Scientist: What is the target, and where does the binder sit?

Colleague: It is a response regulator from Bacteroidota, possibly one domain of it. The binder, an antibody Fv, covers a mostly helical surface and an adjoining loop. All structures and binding effects here are predicted, not measured.

Scientist: The target sequence is: MEKRILIFDDDVTILDIMEYVLEDKGWKVFISNQSNNAIEKVTSIMPCIIIMDYNIPDIGGVNAIKNIKKQKELQHIPIVLFSAHADIKKLATDAQADAYLSKPFDLGNLYKTLEQLSKNN

The starting binder is: VH: QVQLVQSGAEVKKPGASVKVSCKASGYGSSDLAINWMRQAPGQGLEWMGYIEPSEDDTTYADKFQGRVTFTLDTSISTAYMELSRLRSDDTAVYYCARLEVEEGALLLLYWGQGTLVTVSS VL: DVVMTQSPLSLPVTLGQPASISCRSSQSLVHRKGKKFLHWYLQKPGQSPQLLIYLVSNRLSGVPDRFSGSGSGTDFTLKISRVEAEDVGVYYCMQLLINSVTFGQGTKLEIK

Predicted structure:
């Protein structure tokens, strides 16, 4: 199965470096800089994993996750909440995310999180 | 702030092995993307290779292939470098440095204090 | 394999005078989004190396503005506009990739 990952984030600096490190691990990286068309974007790509920035413009990361989880055909896709918030674990639970990743991210933690979510698929 | 603390100096005979430890503090246990370098007396820096936590993914510089082994113990935030079949020209200061994501770049910001390994008969 | 060649290897400088260090790569450095992965480090006597300049020309926070980096093609330069006593040490250019690091030979800066 092709390793597709979809990242919702509008920070060009973070996206550039994430793309580089994920491509190094064989991921095909897709990007969205807004959340108001999240269902359409996810449906067109059918990624293996979604990374969702908490502060993504428009409806926001929490609402985007919930909207995706409501779609029967999409609800199986693991979603990582990406945030600088101190209570990120609680925020991820409340958002119904499958995992969380702190900002700024560490490479080891990024790779470990994605590896574990891939094994559970 | 991340700190990397390496094990103490070692004196070895030719043909022996040495294992240098590098313990990280200030962040979580899963953020060990570690590069190893060495520096012979009066000489420049030389890259030995790289390890990161994703299934112990490891790259060895060609010069050290077959003689060096990198390992991680993420439960105690510690990386190890073992160099075997030591020769007198392996006398050097050995450094670990963590690969960081900062300012939209991959950087080696935090270096260990160095470990002197002396190989003499 | 990229080879990084520094010039000069030994650089005696009078306090307060400028210094310039050249780094030449054997082939074009890897780049992404217009950024070249070329960095400059200083190793002060008895210390671990410390980053000064990243991505050719960006000073790390806390590095004095008397340090500047530039470059094009395969030629890169570190300049110190006025050398101070604390600038003594060995300067390295370096290409940093996720799975590969290449150092120049080092340039030893001394006060004469």
């Amino acid at each position: 199965m092709e390793k597709r990952i979809l990242i919702f984030d509008d920070d060009v600096t973070i996206l550039d470096i994430m793309e580089y490190v994920l491509e190094d691990k064989g991921w095909k990286v897709f990007i969205s800089n807004q959340s108001n068309n999240a269902i359409e974007k996810v449906t067109s790509i059918m990624p293996c994993i979604i990374i969702m920035d908490y502060n993504i413009p428009d409806i926001g990361g929490v609402n985007a996750i919930k909207n995706i989880k409501k779609q029967k055909e999409l609800q199986h896709i693991p979603i990582v909440l990406f945030s600088a918030h101190a209570d990120i674990k609680k925020l991820a639970t409340d958002a119904q995310a499958d995992a969380y990743l702190s900002k700024p991210f560490d490479l080891g933690n990024l790779y470990k999180t994605l590896e574990q979510l891939s094994k559970n698929n | 702030q991340v700190q990397l603390v390496q094990s103490g100096a070692e004196v070895k005979k030719p043909g022996a092995s040495v294992k240098v430890s590098c313990k990280a503090s200030g962040y979580g246990s899963s953020d060990l993307a570690i590069n190893w370098m060495r520096q012979a007396p009066g000489q420049g820096l030389e890259w030995m290779g790289y390890i990161e936590p994703s299934e112990d993914d490891t790259t060895y510089a060609d010069k050290f292939q077959g003689r060096v082994t990198f390992t991680l113990d993420t439960s105690i935030s510690t990386a190890y470098m073992e160099l075997s079949r030591l020769r007198s020209d392996d006398t050097a200061v050995y450094y670990c440095a963590r690969l960081e994501v900062e300012e939209g770049a991959l950087l080696l910001l935090y270096w260990g204090q160095g470990t002197l390994v002396t190989v003499s008969s | 394999d990229v080879v990084m060649t520094q010039s000069p290897l030994s650089l005696p400088v009078t306090l307060g005078q400028p210094a310039s260090i050249s780094c030449r790569s054997s082939q074009s450095l890897v780049h992404r989004k217009g950024k070249k992965f070329l960095h400059w480090y200083l190793q002060k006597p008895g210390q671990s190396p410390q980053l000064l300049i990243y991505l050719v020309s960006n000073r790390l926070s806390g590095v004095p503005d008397r340090f500047s980096g530039s470059g094009s093609g395969t030629d890169f330069t570190l300049k110190i506009s006025r050398v101070e006593a604390e600038d003594v040490g060995v300067y390295y250019c370096m290409q940093l990739l996720i799975n590969s690091v290449t150092f120049g030979q080092g340039t030893k800066l001394e006060i004469k």

Colleague: H: and L: mark the binder's heavy and light chains, each numbered sequentially. Unprefixed residues belong to the target. Each design alters the template, the best design so far.

Scientist: H:S54 grazes K25, Y111 and E115, while L:I98 rests against Y20, V21 and D24, its backbone hydrogen-bonding to Y20. Does H:S54->K + L:I98->V reduce affinity?

Colleague: Yes, predicted affinity falls sharply, and no reliable pose emerges. Valine may underfill the patch, or lysine may repel K25.

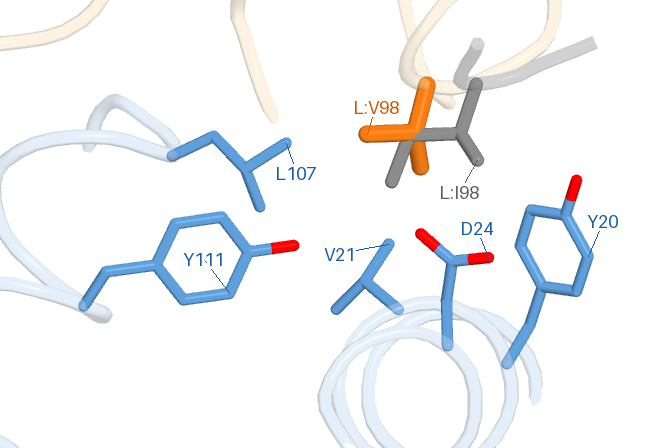
L:I98->V near Y20, V21 and D24, with the old side chain gray, the new orange and target residues blue. These views use one predicted model apiece and draw its polar contacts as dashes; a bond that most other predictions lack is treated as absent in the text.

Scientist: H:P53 lies against G108. What is your best estimate for H:P53->I + L:I98->V?

Colleague: It greatly weakens binding, by this estimate, leaving the pose uncertain. Valine recurs, but losing proline could also loosen CDR-H2.

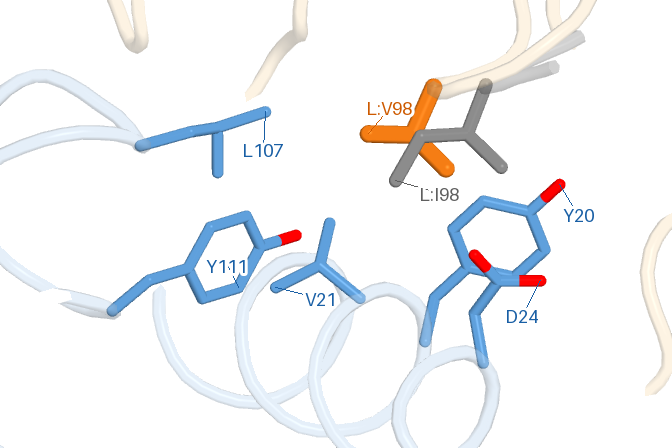
L:I98->V beside Y20, V21, D24 and L107.

Scientist: Next to L:I98, L:N99 brushes D24. Is L:I98->Y + L:N99->Q expected to keep, gain or lose binding?

Colleague: It is expected to lose a great deal. The new contacts are unclear, though tyrosine may be too bulky against the helix.

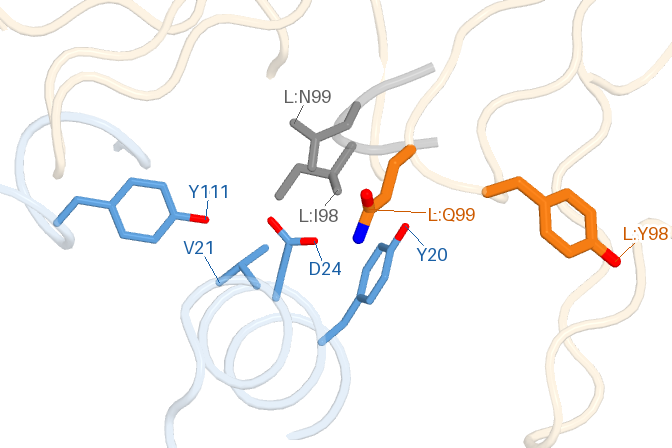
L:I98->Y + L:N99->Q laid onto the earlier pose, near Y20, V21 and D24.

Scientist: L:R32 forms salt bridges with E19 and E23 and leans on Y20. Does L:R32->S + L:I98->H lower affinity?

Colleague: Yes, the predicted drop is large, with no dependable pose. Serine cannot replace those bridges, and polar histidine may suit V21 poorly.

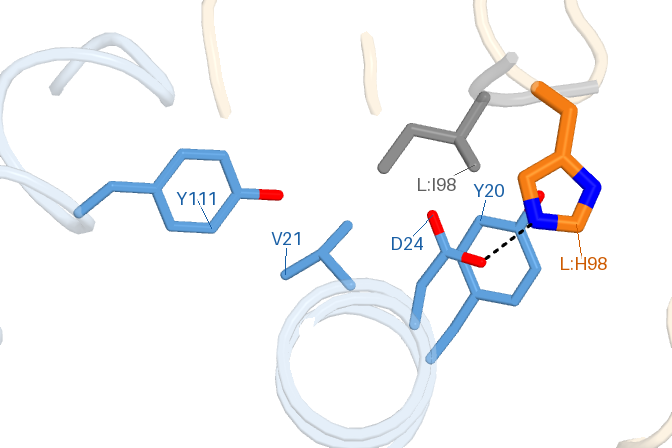
L:I98->H beside Y20, V21 and D24.

Scientist: H:E55 pairs with K119 but sits near the like-charged E115, and H:R98 grazes D106. Does H:E55->Y + H:R98->K reduce affinity?

Colleague: No, predicted affinity seems steady, so the template stays. Tyrosine lies against K25 and Y111, while lysine makes no lasting contact. New packing and less repulsion may offset the lost bridge.

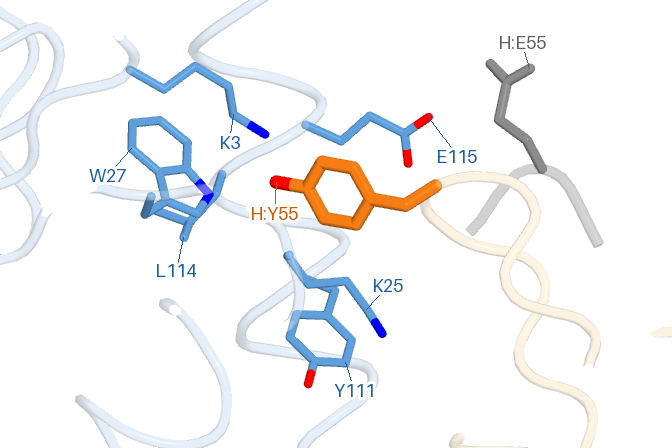
H:E55->Y near K25, Y111 and E115, with the old binder laid onto the new pose.

Scientist: H:D57 just reaches K25, and L:K33 contacts D16. Would H:D57->Q + L:K33->N strengthen, weaken or preserve binding?

Colleague: Weaken it severely, by prediction, with no clear placement. Both changes remove a charge facing its opposite, which probably costs attraction.

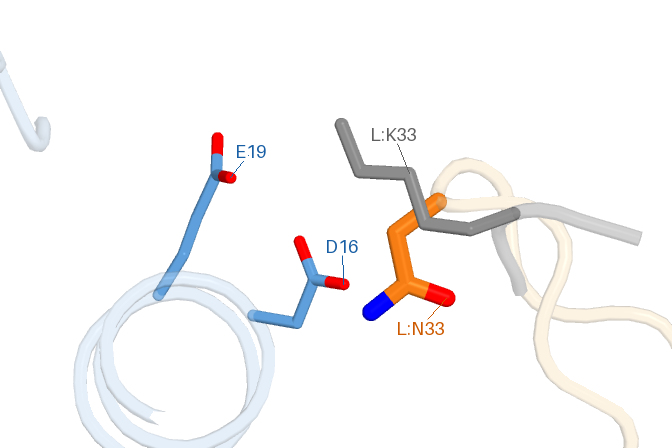
L:K33->N near D16 and E19.

Scientist: H:S30 has no stable contact, whereas L:R32 bridges E19 and E23. Should H:S30->T + L:R32->K keep, gain or lose binding?

Colleague: It is expected to lose binding, and its pose is uncertain. Lysine keeps the charge but may span two carboxylates less well than arginine's broad tip.

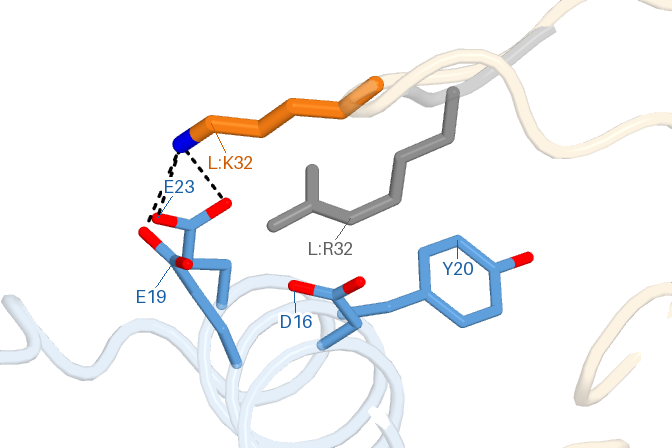
L:R32->K among D16, E19, Y20 and E23.

Scientist: H:E52 pairs with K25 and rests on Y111. Does H:S30->T + H:E52->D reduce affinity?

Colleague: No, it raises predicted affinity and becomes the template. Aspartate keeps both contacts, threonine makes no steady one, and H:D57 now settles against K25. That may help, but neither change can be credited alone.

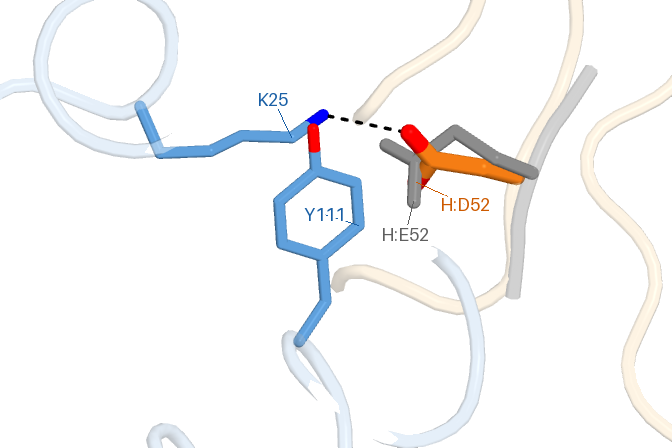
H:E52->D beside K25 and Y111.

Scientist: H:S29 lacks a steady partner, and L:I98 still meets Y20, V21 and D24. Does H:S29->K + L:I98->V reduce affinity?

Colleague: Yes, computed affinity falls steeply, without a trustworthy pose. Valine is common to three large losses, suggesting isoleucine's extra carbon matters, although each includes another change.

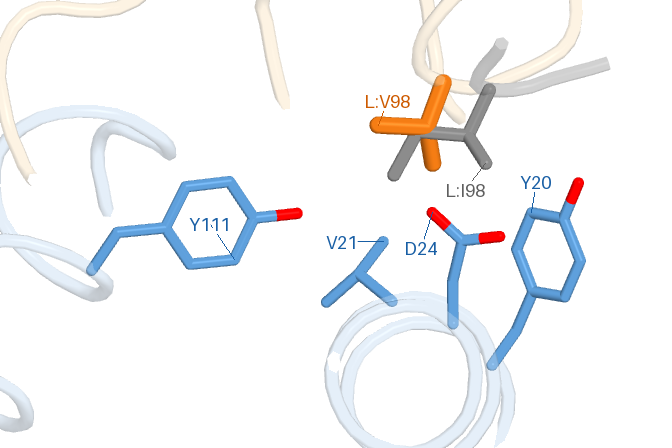
L:I98->V near Y20, V21, D24 and Y111.

Scientist: H:D52 bridges to K25, and L:R32 now to D16, E19 and E23. What is your estimate for H:D52->N + L:R32->K?

Colleague: Much weaker predicted binding, with the pose unresolved. Charge pairing may suffer at both positions.

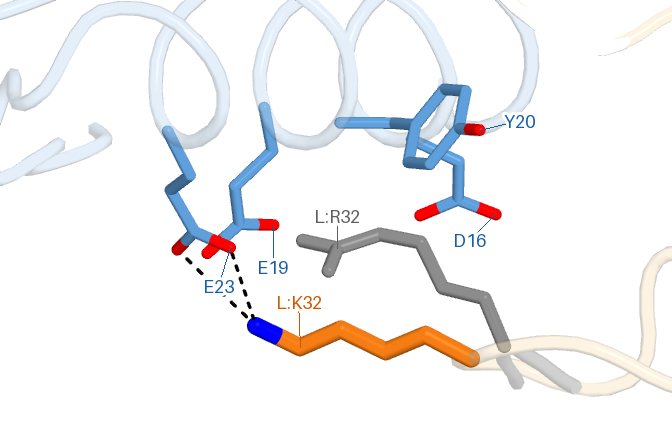
L:R32->K facing D16, E19, Y20 and E23.

Scientist: H:S54 skims the target, while H:V101 in CDR-H3 nestles among I17, F105 and L107. Does H:S54->N + H:V101->W keep, gain or lose binding?

Colleague: A large loss is expected, and no convincing pose appears. Tryptophan plausibly overfills that hydrophobic spot, though asparagine may contribute.

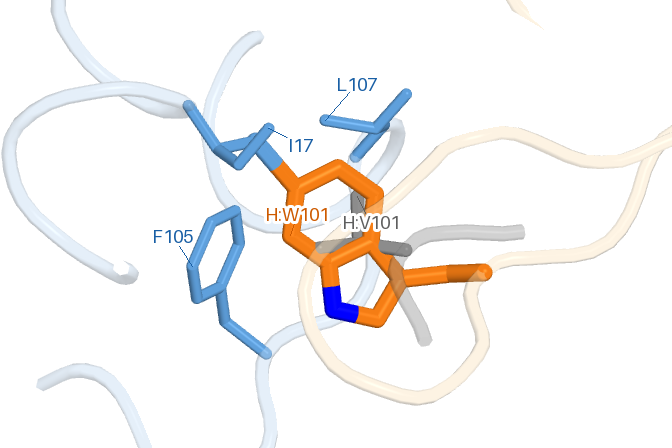
H:V101->W among I17, F105 and L107.

Scientist: H:D52 and H:D57 both form salt bridges with K25. Does H:D52->G + H:D57->P lower affinity?

Colleague: Yes, greatly, in the prediction. The placement is unclear, but both acids are gone, and glycine and proline could reshape the loop.

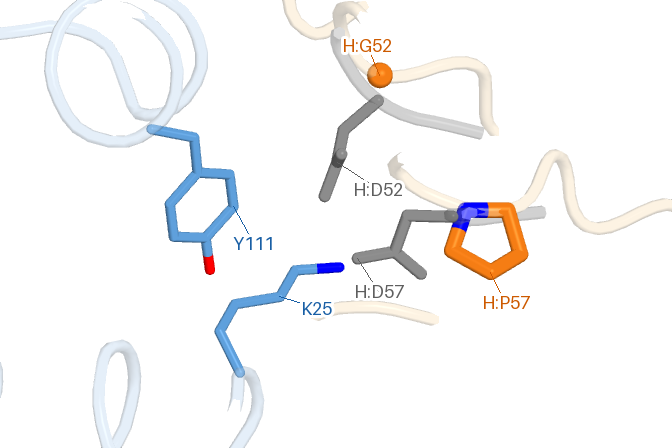
H:D52->G + H:D57->P near K25 and Y111.

Scientist: H:D31 touches G108 and N109 near the like-charged D106, and H:D52 holds K25. Does H:D31->T + H:D52->Y reduce affinity?

Colleague: No, modelled affinity seems steady, and the template stays. Threonine hydrogen-bonds to D106, while tyrosine gives up the bridge and only brushes Y111. A gain at one position may balance a loss at the other.

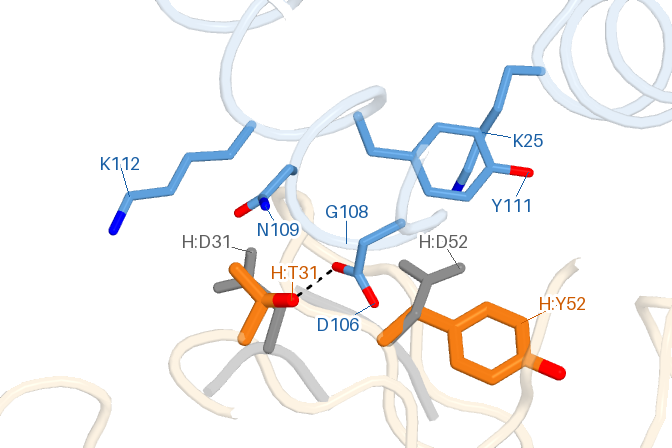
H:D31->T + H:D52->Y near K25, D106, N109 and Y111.

Scientist: H:E100 also sits near the acidic D106. Would H:E100->Q strengthen, weaken or preserve binding?

Colleague: Strengthen it greatly, by prediction, making this the template. Glutamine has no steady contact here, and the contacts of H:V101 with L107 and L:N99 with D24 disappear. The likely benefit is removing repulsion while keeping a similar size.

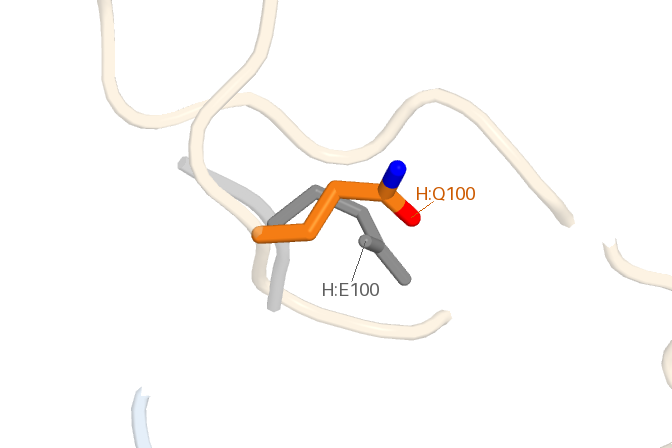
H:E100->Q, with no target residue close enough to draw.

Scientist: H:S54 now rests against K25. Should H:S54->M keep, gain or lose binding?

Colleague: It is expected to lose binding. Methionine reaches both K25 and Y111, so the contacts do not explain the decline.

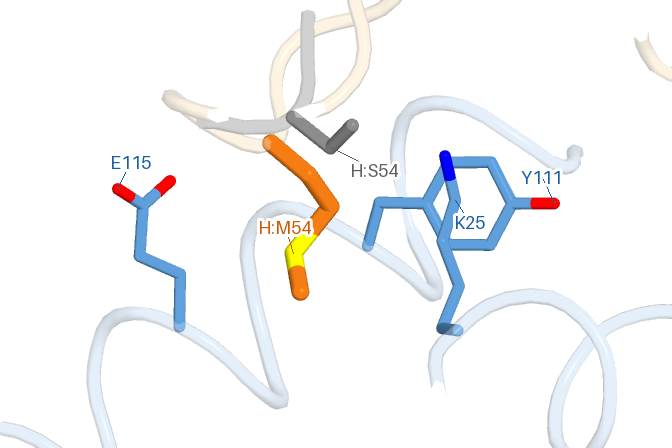
H:S54->M beside K25, Y111 and E115.

Scientist: H:L32 has no lasting contact, and H:D52 meets K25 and Y111. Does H:L32->I + H:D52->E reduce affinity?

Colleague: No, it raises predicted affinity and becomes the template. Glutamate keeps the same partners, and isoleucine settles on D106. Backbone hydrogen bonds form from H:D31 to N109 and H:A33 to D106, suggesting a better-seated CDR-H1. Both acids at position 52 of the heavy chain appear in improved designs, so neither is clearly preferred.

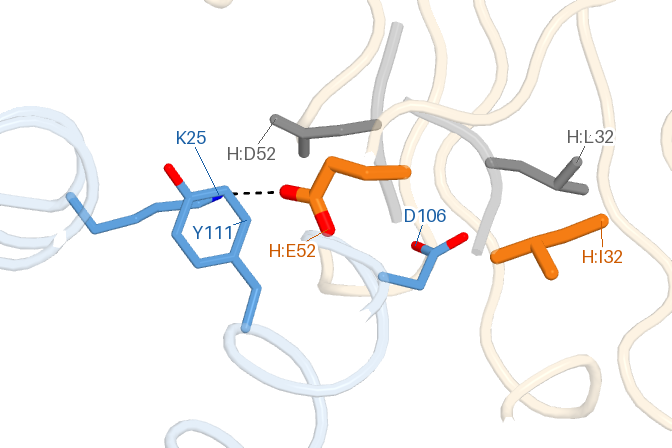
H:L32->I + H:D52->E near K25, D106 and Y111.

Scientist: H:G28 grazes D106 and N109, and H:I32 lies against D106. Does H:G28->T + H:I32->L reduce affinity?

Colleague: Yes, predicted affinity decreases. Threonine has no stable contact, and leucine only skims D106 and G108. This supports a role for isoleucine, though losing glycine's flexibility may also matter.

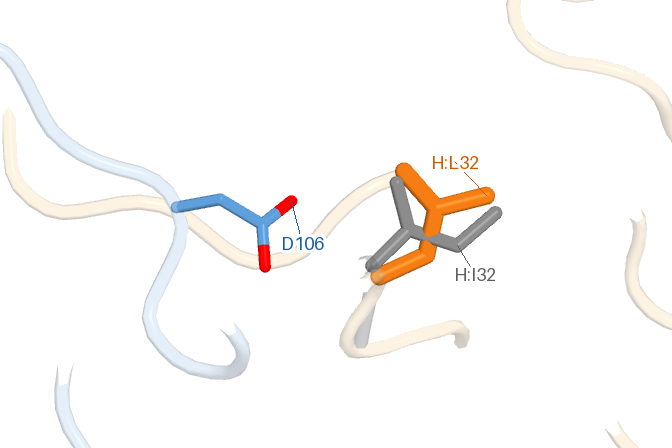
H:I32->L beside D106.

Scientist: Which design is best overall?

Colleague: The one carrying H:S30->T + H:L32->I + H:E100->Q, with H:E52 restored. It is predicted to bind far better than the start, with a confidently modelled interface: VH: QVQLVQSGAEVKKPGASVKVSCKASGYGSTDIAINWMRQAPGQGLEWMGYIEPSEDDTTYADKFQGRVTFTLDTSISTAYMELSRLRSDDTAVYYCARLQVEEGALLLLYWGQGTLVTVSS VL: DVVMTQSPLSLPVTLGQPASISCRSSQSLVHRKGKKFLHWYLQKPGQSPQLLIYLVSNRLSGVPDRFSGSGSGTDFTLKISRVEAEDVGVYYCMQLLINSVTFGQGTKLEIK

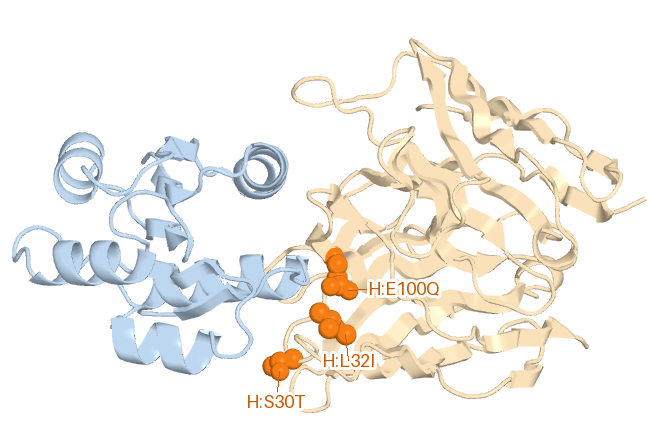
The final complex, with the target pale blue, the binder pale orange and side chains that differ from the start as orange spheres.

Scientist: What does this target want from a binder?

Colleague: The predictions favor moderately sized hydrophobic side chains at the center: L:I98 against Y20 and V21, H:V101 against I17 and F105, and H:L99 against L107. Around them, they favor positive L:R32 and L:K33 facing D16, E19 and E23, and acidic H:E52 and H:D57 facing K25. Beside D106, they favor neutral H:Q100, the clearest single improvement, and probably H:I32.

They argue against an acid in place of H:Q100 or methionine in place of H:S54. Less certainly, because the changes come in pairs, they discourage shrinking L:I98, putting rings there or at H:V101, and replacing L:R32, even with lysine.